Interviewer: A glutamate stands out on the target's helical face, a negative charge right beside a leucine and an alanine. The target is the CATRA-Associated Small Protein domain-containing protein from Frankia, possibly just one domain of it, and the binder is a nanobody.

Target: MHFGGGMIDEQIREEALDVLHSALDWETTPGIWSRVSRTLQSLQLAVDAEDSGAVKELTRVLEDLRLDSGRGNDAGKDSGTKATGVVRERLTDTIHKLGK

Starting nanobody: DVQLQASGGGSVQAGGSLRLSCVASQNIYKFSFLGWYRQVPGSQRERVALIYKQFLYYAGSVEGRFTISRDNAKNSIYLQMNNLKPEDSAVYYCRATSDTAYWGQGTQVTVSS

The two are predicted to dock like this:
């Protein structure tokens, strides 16, 4: 079975994959993971639509969420955790969707 | 050619509210991204809030206090800013993106303690 070629710009795709692979190792709070999960949902829609501009913008949103992870009061009591459950599944699904 | 006109800025005391408006010269349905950014002199423009299809994004520093919305009949995008803090002081820009990005003129927001 073959998927048709994507119309996503190669450099934008590579940058998105770099951030997504990095996100597998992020350790952050449940609040941040919830925001990451919502952003991944939007990113999957942008990938399905072959919208390079949206993929680029949503990748930058993910990077901003990484930067925010050190500021919340939630981070002050607990060390963060890696993504688990649905969030980790969305990360891996999004990586596979872009990798193909 | 698409033009965006931002307005609604002003001076307000901490804890106050402001509503920014951005009117587009074309139907805003044509844009995939609608959003608000802000900039303090000497810093890069910061992403504040975005609409992409049915999904909304807010910067962590404003979540729970700011609300982005749109009114398609008026070709307008809004930013409701509640519980304003001095660190919210900036020039605010609206942005609409399709195959290219269009920026509004800035509107100054100043929050004093």
């Amino acid at each position: 079975m073959h998927f048709g070629g994507g119309m996503i710009d190669e450099q934008i795709r590579e940058e998105a994959l770099d951030v997504l692979h990095s996100a597998l190792d992020w350790e952050t709070t449940p609040g941040i993971w919830s925001r990451v999960s919502r952003t991944l949902q939007s990113l999957q829609l942008a990938v399905d639509a072959e919208d390079s501009g949206a993929v680029k913008e949503l990748t930058r949103v993910l990077e901003d969420l990484r930067l925010d992870s050190g500021r919340g009061n939630d981070a002050g009591k607990d060390s963060g955790t890696k993504a688990t459950g649905v969030v980790r599944e969305r990360l891996t699904d999004t990586i596979h969707k872009l990798g193909k | 050619d698409v033009q965006l006109q931002a307005s609604g800025g002003g001076s307000v005391q901490a804890g106050g509210s402001l509503r920014l408006s951005c009117v587009a010269s074309q139907n805003i349905y044509k844009f995939s991204f609608l959003g608000w950014y802000r900039q303090v002199p000497g810093s890069q423009r910061e992403r504040v809030a975005l609409i992409y299809k049915q999904f909304l994004y807010y910067a962590g520093s404003v979540e729970g206090r700011f609300t982005i919305s749109r009114d398609n009949a008026k070709n307008s995008i809004y930013l409701q800013m509640n519980n304003l803090k001095p660190e919210d002081s900036a020039v605010y820009y609206c942005r609409a993106t399709s195959d290219t990005a269009y920026w509004g003129q800035g509107t100054q927001v100043t929050v004093s303690s």

How should we read the evidence?

Designer: Every structure and outcome here is predicted by a model, with no binding measured. Numbering runs sequentially along each chain, without an antibody scheme. That glutamate is target E57, initially paired with binder R95. Each trial mutates the template, meaning the best design so far, and is compared with it.

Interviewer: We begin with A to Y at position 59, in CDR2. The alanine grazes target R35 and D68.

Designer: The modelled interface deteriorates, so the template stands. No reliable pose emerges; there may be too little room for a ring.

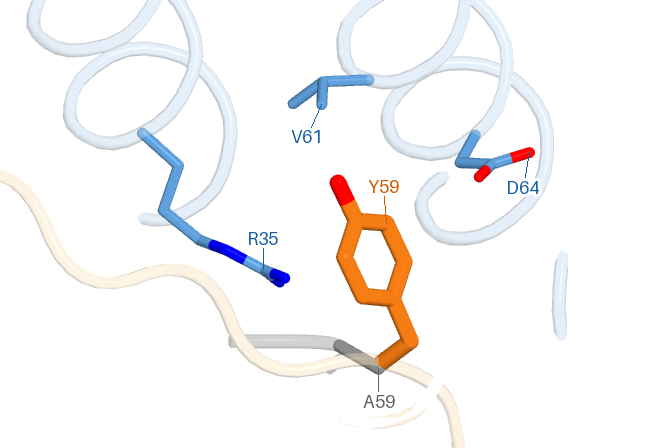
A to Y at position 59 near target R35, V61 and D64, with the old side chain gray, the new one orange and the target's residues blue. Only one of the repeated predictions is pictured each time, with dashes for its possible hydrogen bonds; a bond that most other predictions lack is treated as absent in the text.

Interviewer: What about T to L at position 97, in CDR3? The threonine has no consistent contact.

Designer: The calculation favors it, and it joins the template. Leucine rests against target E57, probably because its longer side chain reaches the glutamate's nonpolar stem.

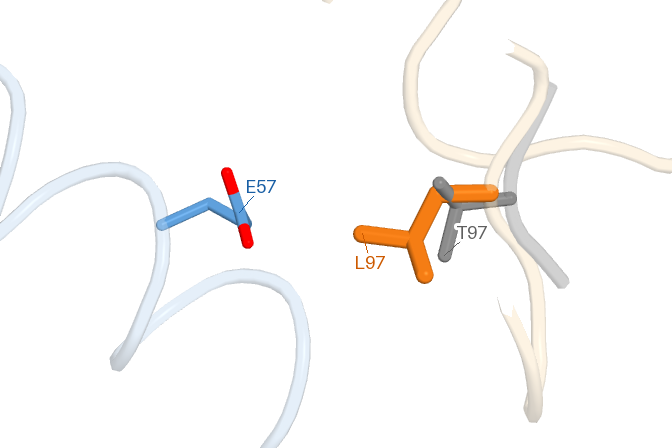
T to L at position 97, with target E57.

Interviewer: Take Y to H at position 52, in CDR2, where tyrosine lies against target S42, A54 and L58.

Designer: That is strongly disfavored and left behind. The model cannot place the binder with confidence. In these surroundings, the smaller, more polar ring may cover the patch poorly.

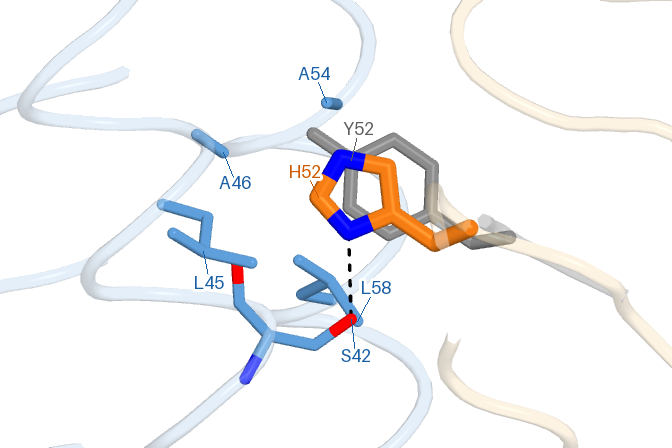
Y to H at position 52, with target S42, L45, A46, A54 and L58.

Interviewer: Also in CDR2, Y to L at position 57? This tyrosine leans on target V61 and L65.

Designer: The modelled interface improves, and leucine stays. It meets target R38 instead. Binder Y52 gains target L45 and A46, and binder K53 also reaches L45, while binder F55 leaves target R38, T39 and L58. The smaller side chain seems to let the loop settle differently.

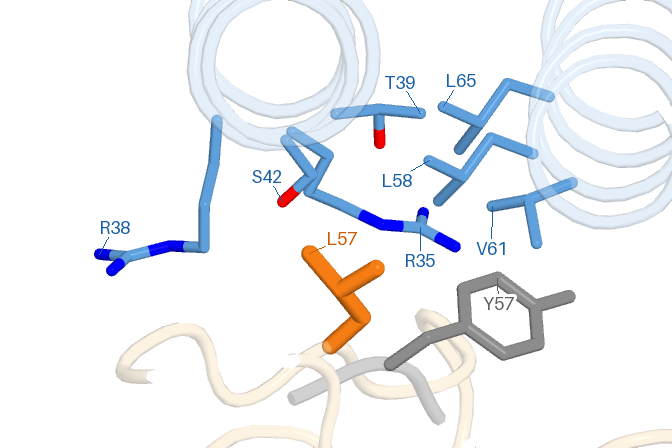
Y to L at position 57, with target residues including R38, V61 and L65.

Interviewer: In CDR1, F to Y at position 33? Phenylalanine covers target A54, E57 and L58.

Designer: The modelled interface deteriorates sharply, so the mutation is dropped. There is no dependable pose. The added hydroxyl may be crowded, or buried without a partner.

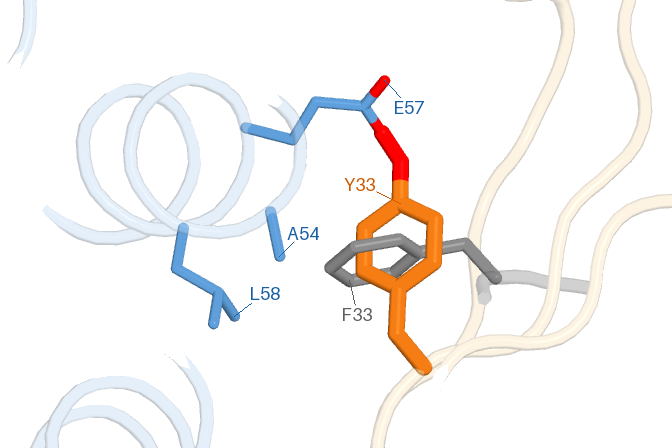
F to Y at position 33, with target A54, E57 and L58.

Interviewer: And F to I at position 33, from those same contacts, with T to G at position 100, a CDR3 residue with no steady contact?

Designer: This pair is favored and enters the template. Isoleucine keeps target A54 and E57, while glycine makes no lasting contact. Binder S32 gains a hydrogen bond to target D51, and binder L97 moves from target E57 to G53. Less bulk may allow closer seating, but neither mutation can be credited alone.

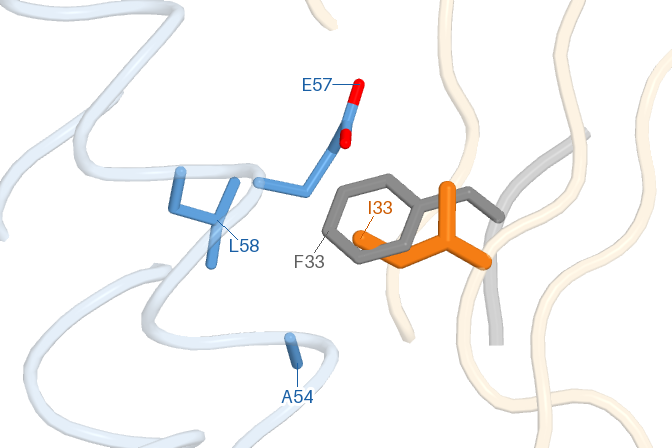
F to I at position 33, with target A54, E57 and L58.

Interviewer: Consider L to I at position 50 and F to Y at position 55, both in CDR2. Leucine brushes target E57 and V61; phenylalanine sits against Q41 and S42.

Designer: The calculation strongly disfavors them, and neither is kept. Isoleucine brushes target L58 and V61, and tyrosine adds a hydrogen bond to Q41 and contact with L45. Those gains don't explain the decline.

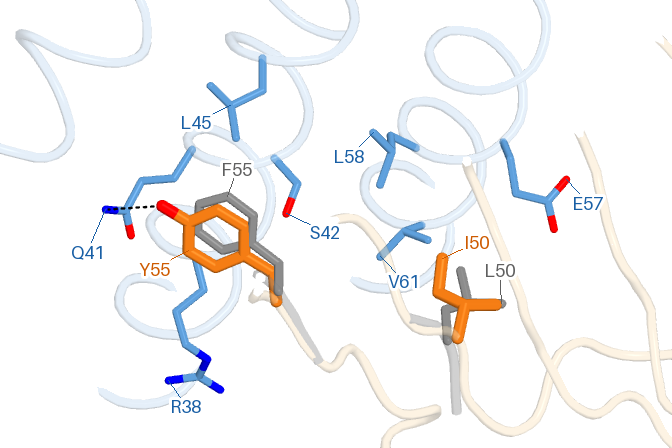
F to Y at position 55 and L to I at position 50, with target residues including Q41, S42, L58 and V61.

Interviewer: How about K to R at position 30, a CDR1 lysine without a stable partner?

Designer: The modelled interface is essentially unchanged, and lysine remains. Arginine finds no partner either, which fits a position outside the interface.

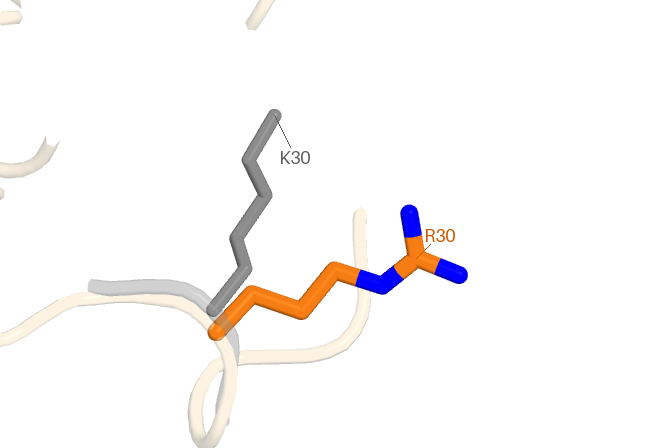
K to R at position 30, with no target residue close enough to draw.

Interviewer: Now S to A at position 32, with L to M at position 50. Serine hydrogen-bonds to target D51, and leucine skims E57 and V61.

Designer: A large deterioration follows, so the template holds. Alanine only grazes target D51, and methionine grazes L58 and V61. Binder F55 gains target L45, but binder R47 loses target R60. Removing serine's hydroxyl is a plausible cost, although methionine could contribute.

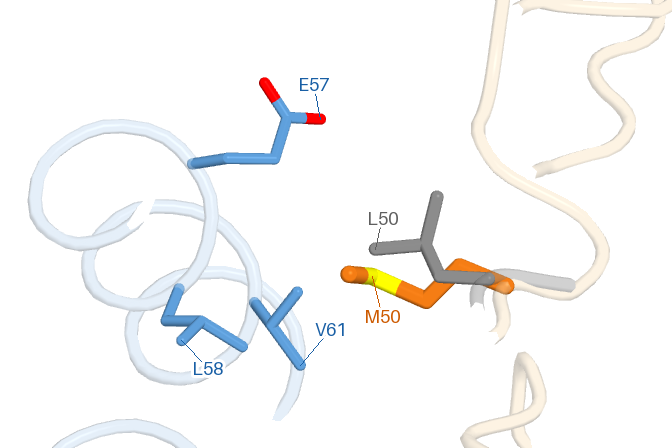
L to M at position 50, with target E57, L58 and V61.

Interviewer: Suppose we combine L to I at position 50 with Y to H at position 52. Leucine skims target E57 and V61. Tyrosine now contacts S42, L45, A46, A54 and L58, and hydrogen-bonds to the A46 backbone.

Designer: Together they improve the modelled interface, and both are adopted. Histidine hydrogen-bonds to the side chain and backbone of target S42 while retaining L45, A46 and L58. Isoleucine lightly touches E57, L58 and V61. Binder F55 gains target L45, and binder I33 loses target E57. Histidine was disfavored earlier, so its fit apparently depends on its neighbors, whether isoleucine or the mutations adopted in between.

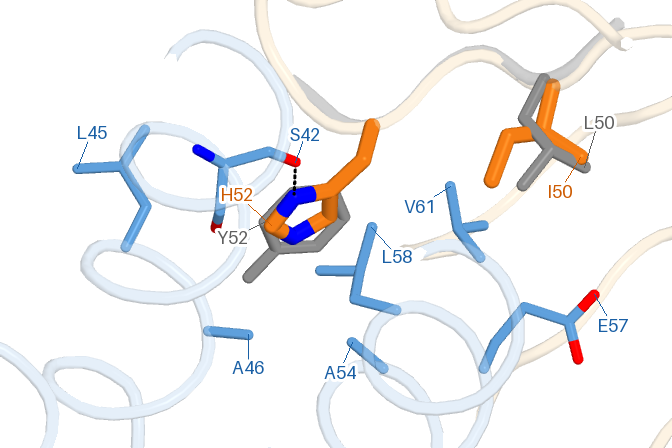
Y to H at position 52 and L to I at position 50, with target residues including S42, L45, A46 and L58.

Interviewer: In CDR3, R to I at position 95 and L to F at position 97? Arginine forms a salt bridge with target E57, and leucine rests on G53.

Designer: They are heavily disfavored and discarded. Isoleucine has no steady contact, phenylalanine lies on target E57, and binder R47 loses target V61. Losing the charge pair probably hurts, though the ring's effect isn't separated.

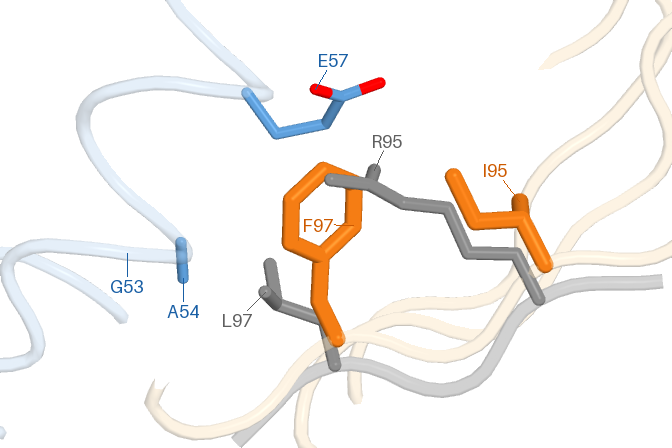
L to F at position 97 and R to I at position 95, with target G53, A54 and E57.

Interviewer: What of L to N at position 57, with R to K at position 95? Leucine contacts target R38 and T39; arginine pairs with E57.

Designer: The modelled interface deteriorates, and we keep the template. Lysine preserves the salt bridge. Asparagine hydrogen-bonds to target T39 and touches V61. Binder I33 regains target E57, but binder E63 loses its bridge to target R35. The new hydrogen bond may be poor compensation for leucine's nonpolar contact.

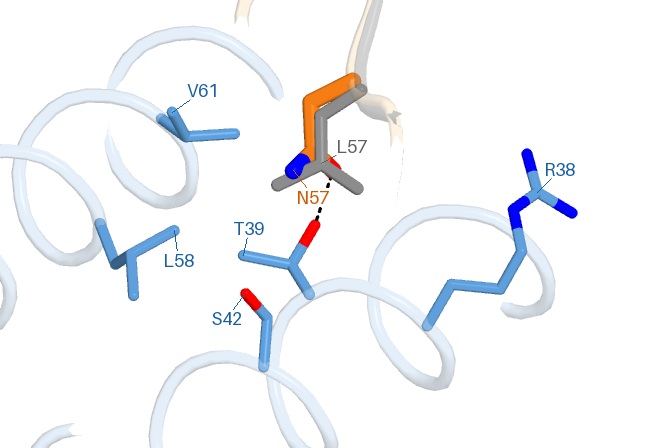
L to N at position 57, with target residues including R38, T39 and V61.

Interviewer: And L to D at position 57 alone, again starting from contacts with target R38 and T39?

Designer: The calculation disfavors it by a wide margin, so leucine stays. Aspartate bridges to target R35 and touches V61, and binder F55 gains target T39 and L58. However, binder H52 loses target L45 and its bond to the S42 backbone, and binder R47 loses target R60. The new charge pair may pull the loop out of place.

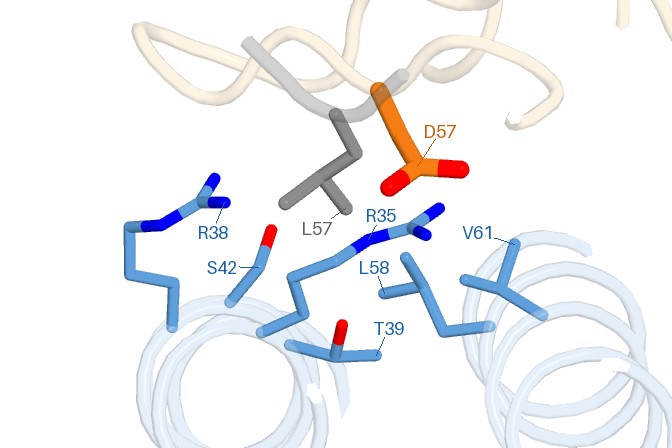
L to D at position 57, with target residues including R35, R38, T39 and V61.

Interviewer: What does R to K at position 95 do by itself, at the bridge to target E57?

Designer: The calculation is about indifferent, and arginine is retained. Lysine makes the same bridge, so either positive group appears adequate. That points to asparagine as the liability in the earlier pair.

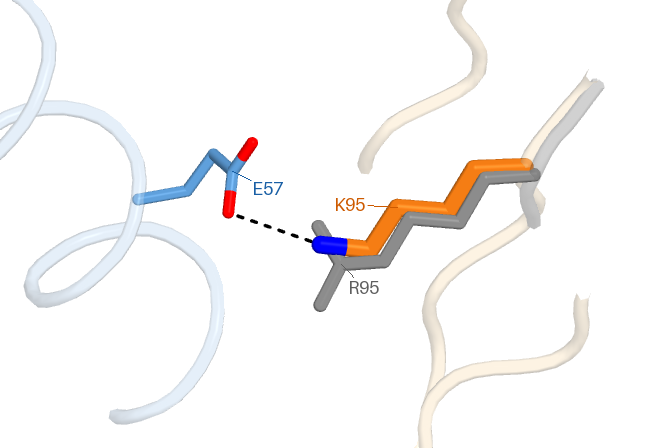
R to K at position 95, with target E57.

Interviewer: Next is A to F at position 59, with L to R at position 97. Alanine grazes target R35, and leucine sits on G53.

Designer: The modelled interface deteriorates greatly; neither goes forward. Phenylalanine reaches target V61, while arginine merely brushes G53 and E57, forming no salt bridge. Binder I33 gains target E57, and binder R47 loses target R60. Crowding at 59 or looser contact at 97 could be responsible.

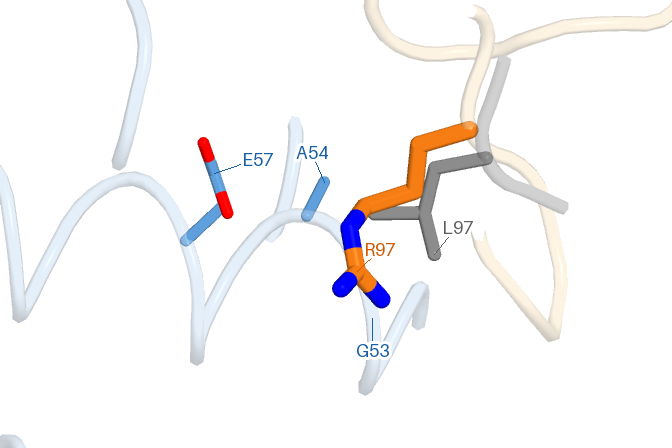
L to R at position 97, with target G53, A54 and E57.

Interviewer: Then H to K at position 52, with A to I at position 59? Histidine bonds to target S42 and contacts L45, A46 and L58; alanine grazes R35.

Designer: Both are set aside, as the pair is strongly disfavored. No trustworthy pose results. Lysine would bring charge into a largely nonpolar patch, and isoleucine adds bulk, so either might be at fault.

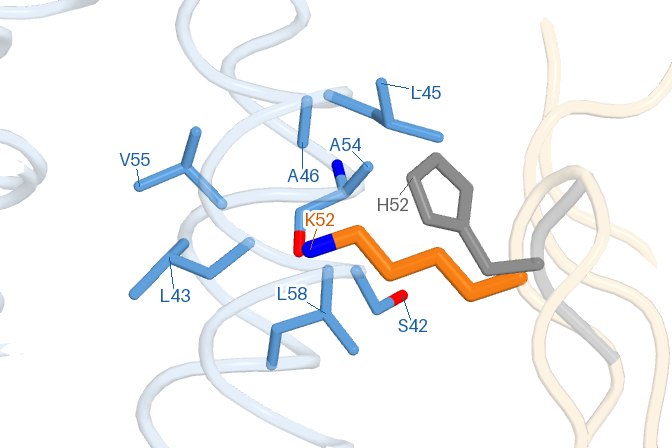
H to K at position 52, laid onto the earlier design's pose, with target residues including S42, L45, A46 and L58.

Interviewer: Take H to I at position 52, with R to K at position 95. Histidine holds that same patch around target S42, and arginine pairs with E57.

Designer: The deterioration is severe, and the template is unchanged. The binder's placement becomes uncertain. Since lysine alone made little difference, isoleucine is the likely cause: it has neither a flat ring nor hydrogen-bonding groups.

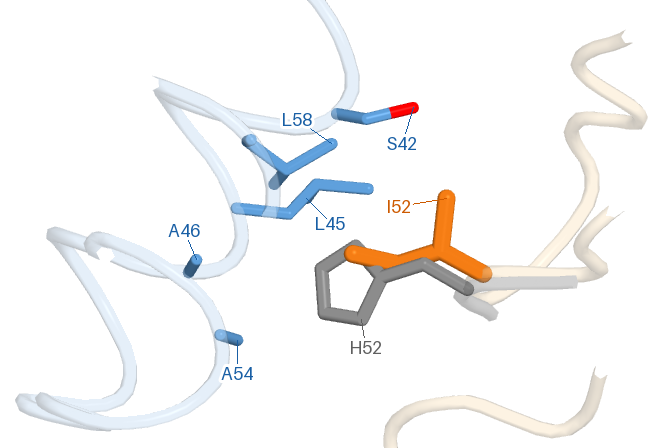
H to I at position 52, with target S42, L45, A46, A54 and L58.

Interviewer: What about H to Y at position 52, again at the S42 patch, plus L to I at position 56, a CDR2 leucine that brushes target R38?

Designer: This is disfavored and not adopted. Tyrosine covers target S42, L45, A46, A54 and L58 without histidine's hydrogen bonds. The new isoleucine has no steady contact, and binder I33 gains target E57. The missing bonds may matter, but the two mutations aren't separated.

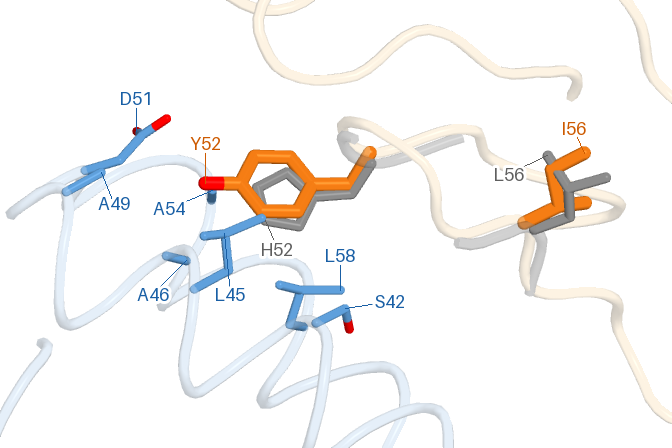
H to Y at position 52 and L to I at position 56, with target residues including S42, L45, A46 and L58.

Interviewer: And I to L at position 50, with Q to D at position 54 in CDR2? Isoleucine lightly touches target E57, L58 and V61, and glutamine grazes L45.

Designer: Here the modelled interface deteriorates, so both are dropped. Leucine still grazes target L58 and V61, and aspartate makes no consistent contact. Such small contact changes leave the cause unclear.

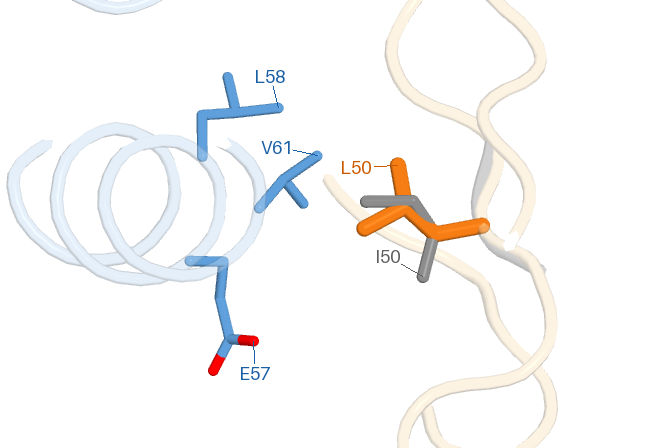
I to L at position 50, with target E57, L58 and V61.

Interviewer: Which design is best overall?

Designer: The template carrying I33, I50, H52, L57, L97 and G100. The calculation favors it far above the start, and its interface is confidently predicted.

Final nanobody: DVQLQASGGGSVQAGGSLRLSCVASQNIYKFSILGWYRQVPGSQRERVAIIHKQFLLYAGSVEGRFTISRDNAKNSIYLQMNNLKPEDSAVYYCRALSDGAYWGQGTQVTVSS

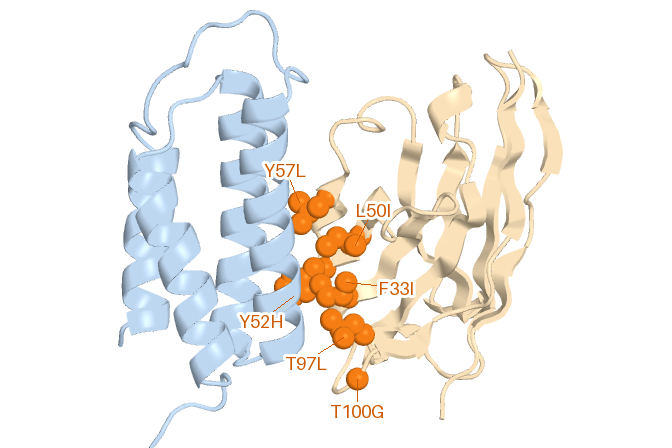
The whole final complex, with the target pale blue, the binder pale orange and side chains that differ from the start as orange spheres.

Interviewer: So what does this target want from a binder?

Designer: The predictions favor a compact, largely nonpolar center with matched polar partners. Binder H52 bonds to target S42 and covers L45, A46 and L58, though it is favored only with suitable neighbors, here including I50. Binder I33 sits on target A54, and F55 on Q41, S42 and L45. Leucine suits position 57, against target R38 and T39, and position 97, against G53.

Among polar contacts, they favor arginine or lysine at 95 for target E57, and the serine at 32 for D51. The framework contributes too: binder Y37 hydrogen-bonds to target E57, binder R47 bridges to target E57 and D64, and binder E63 to target R35 and R38. The backbone of binder Y58 also bonds to target R35.

They disfavor tyrosine at 33, asparagine or aspartate at 57, and bulk at 59. On evidence from paired mutations, lysine or isoleucine at 52 and losing the positive charge at 95 are also best avoided. A new hydrogen bond or salt bridge is not enough by itself, especially when it comes at the expense of existing contacts.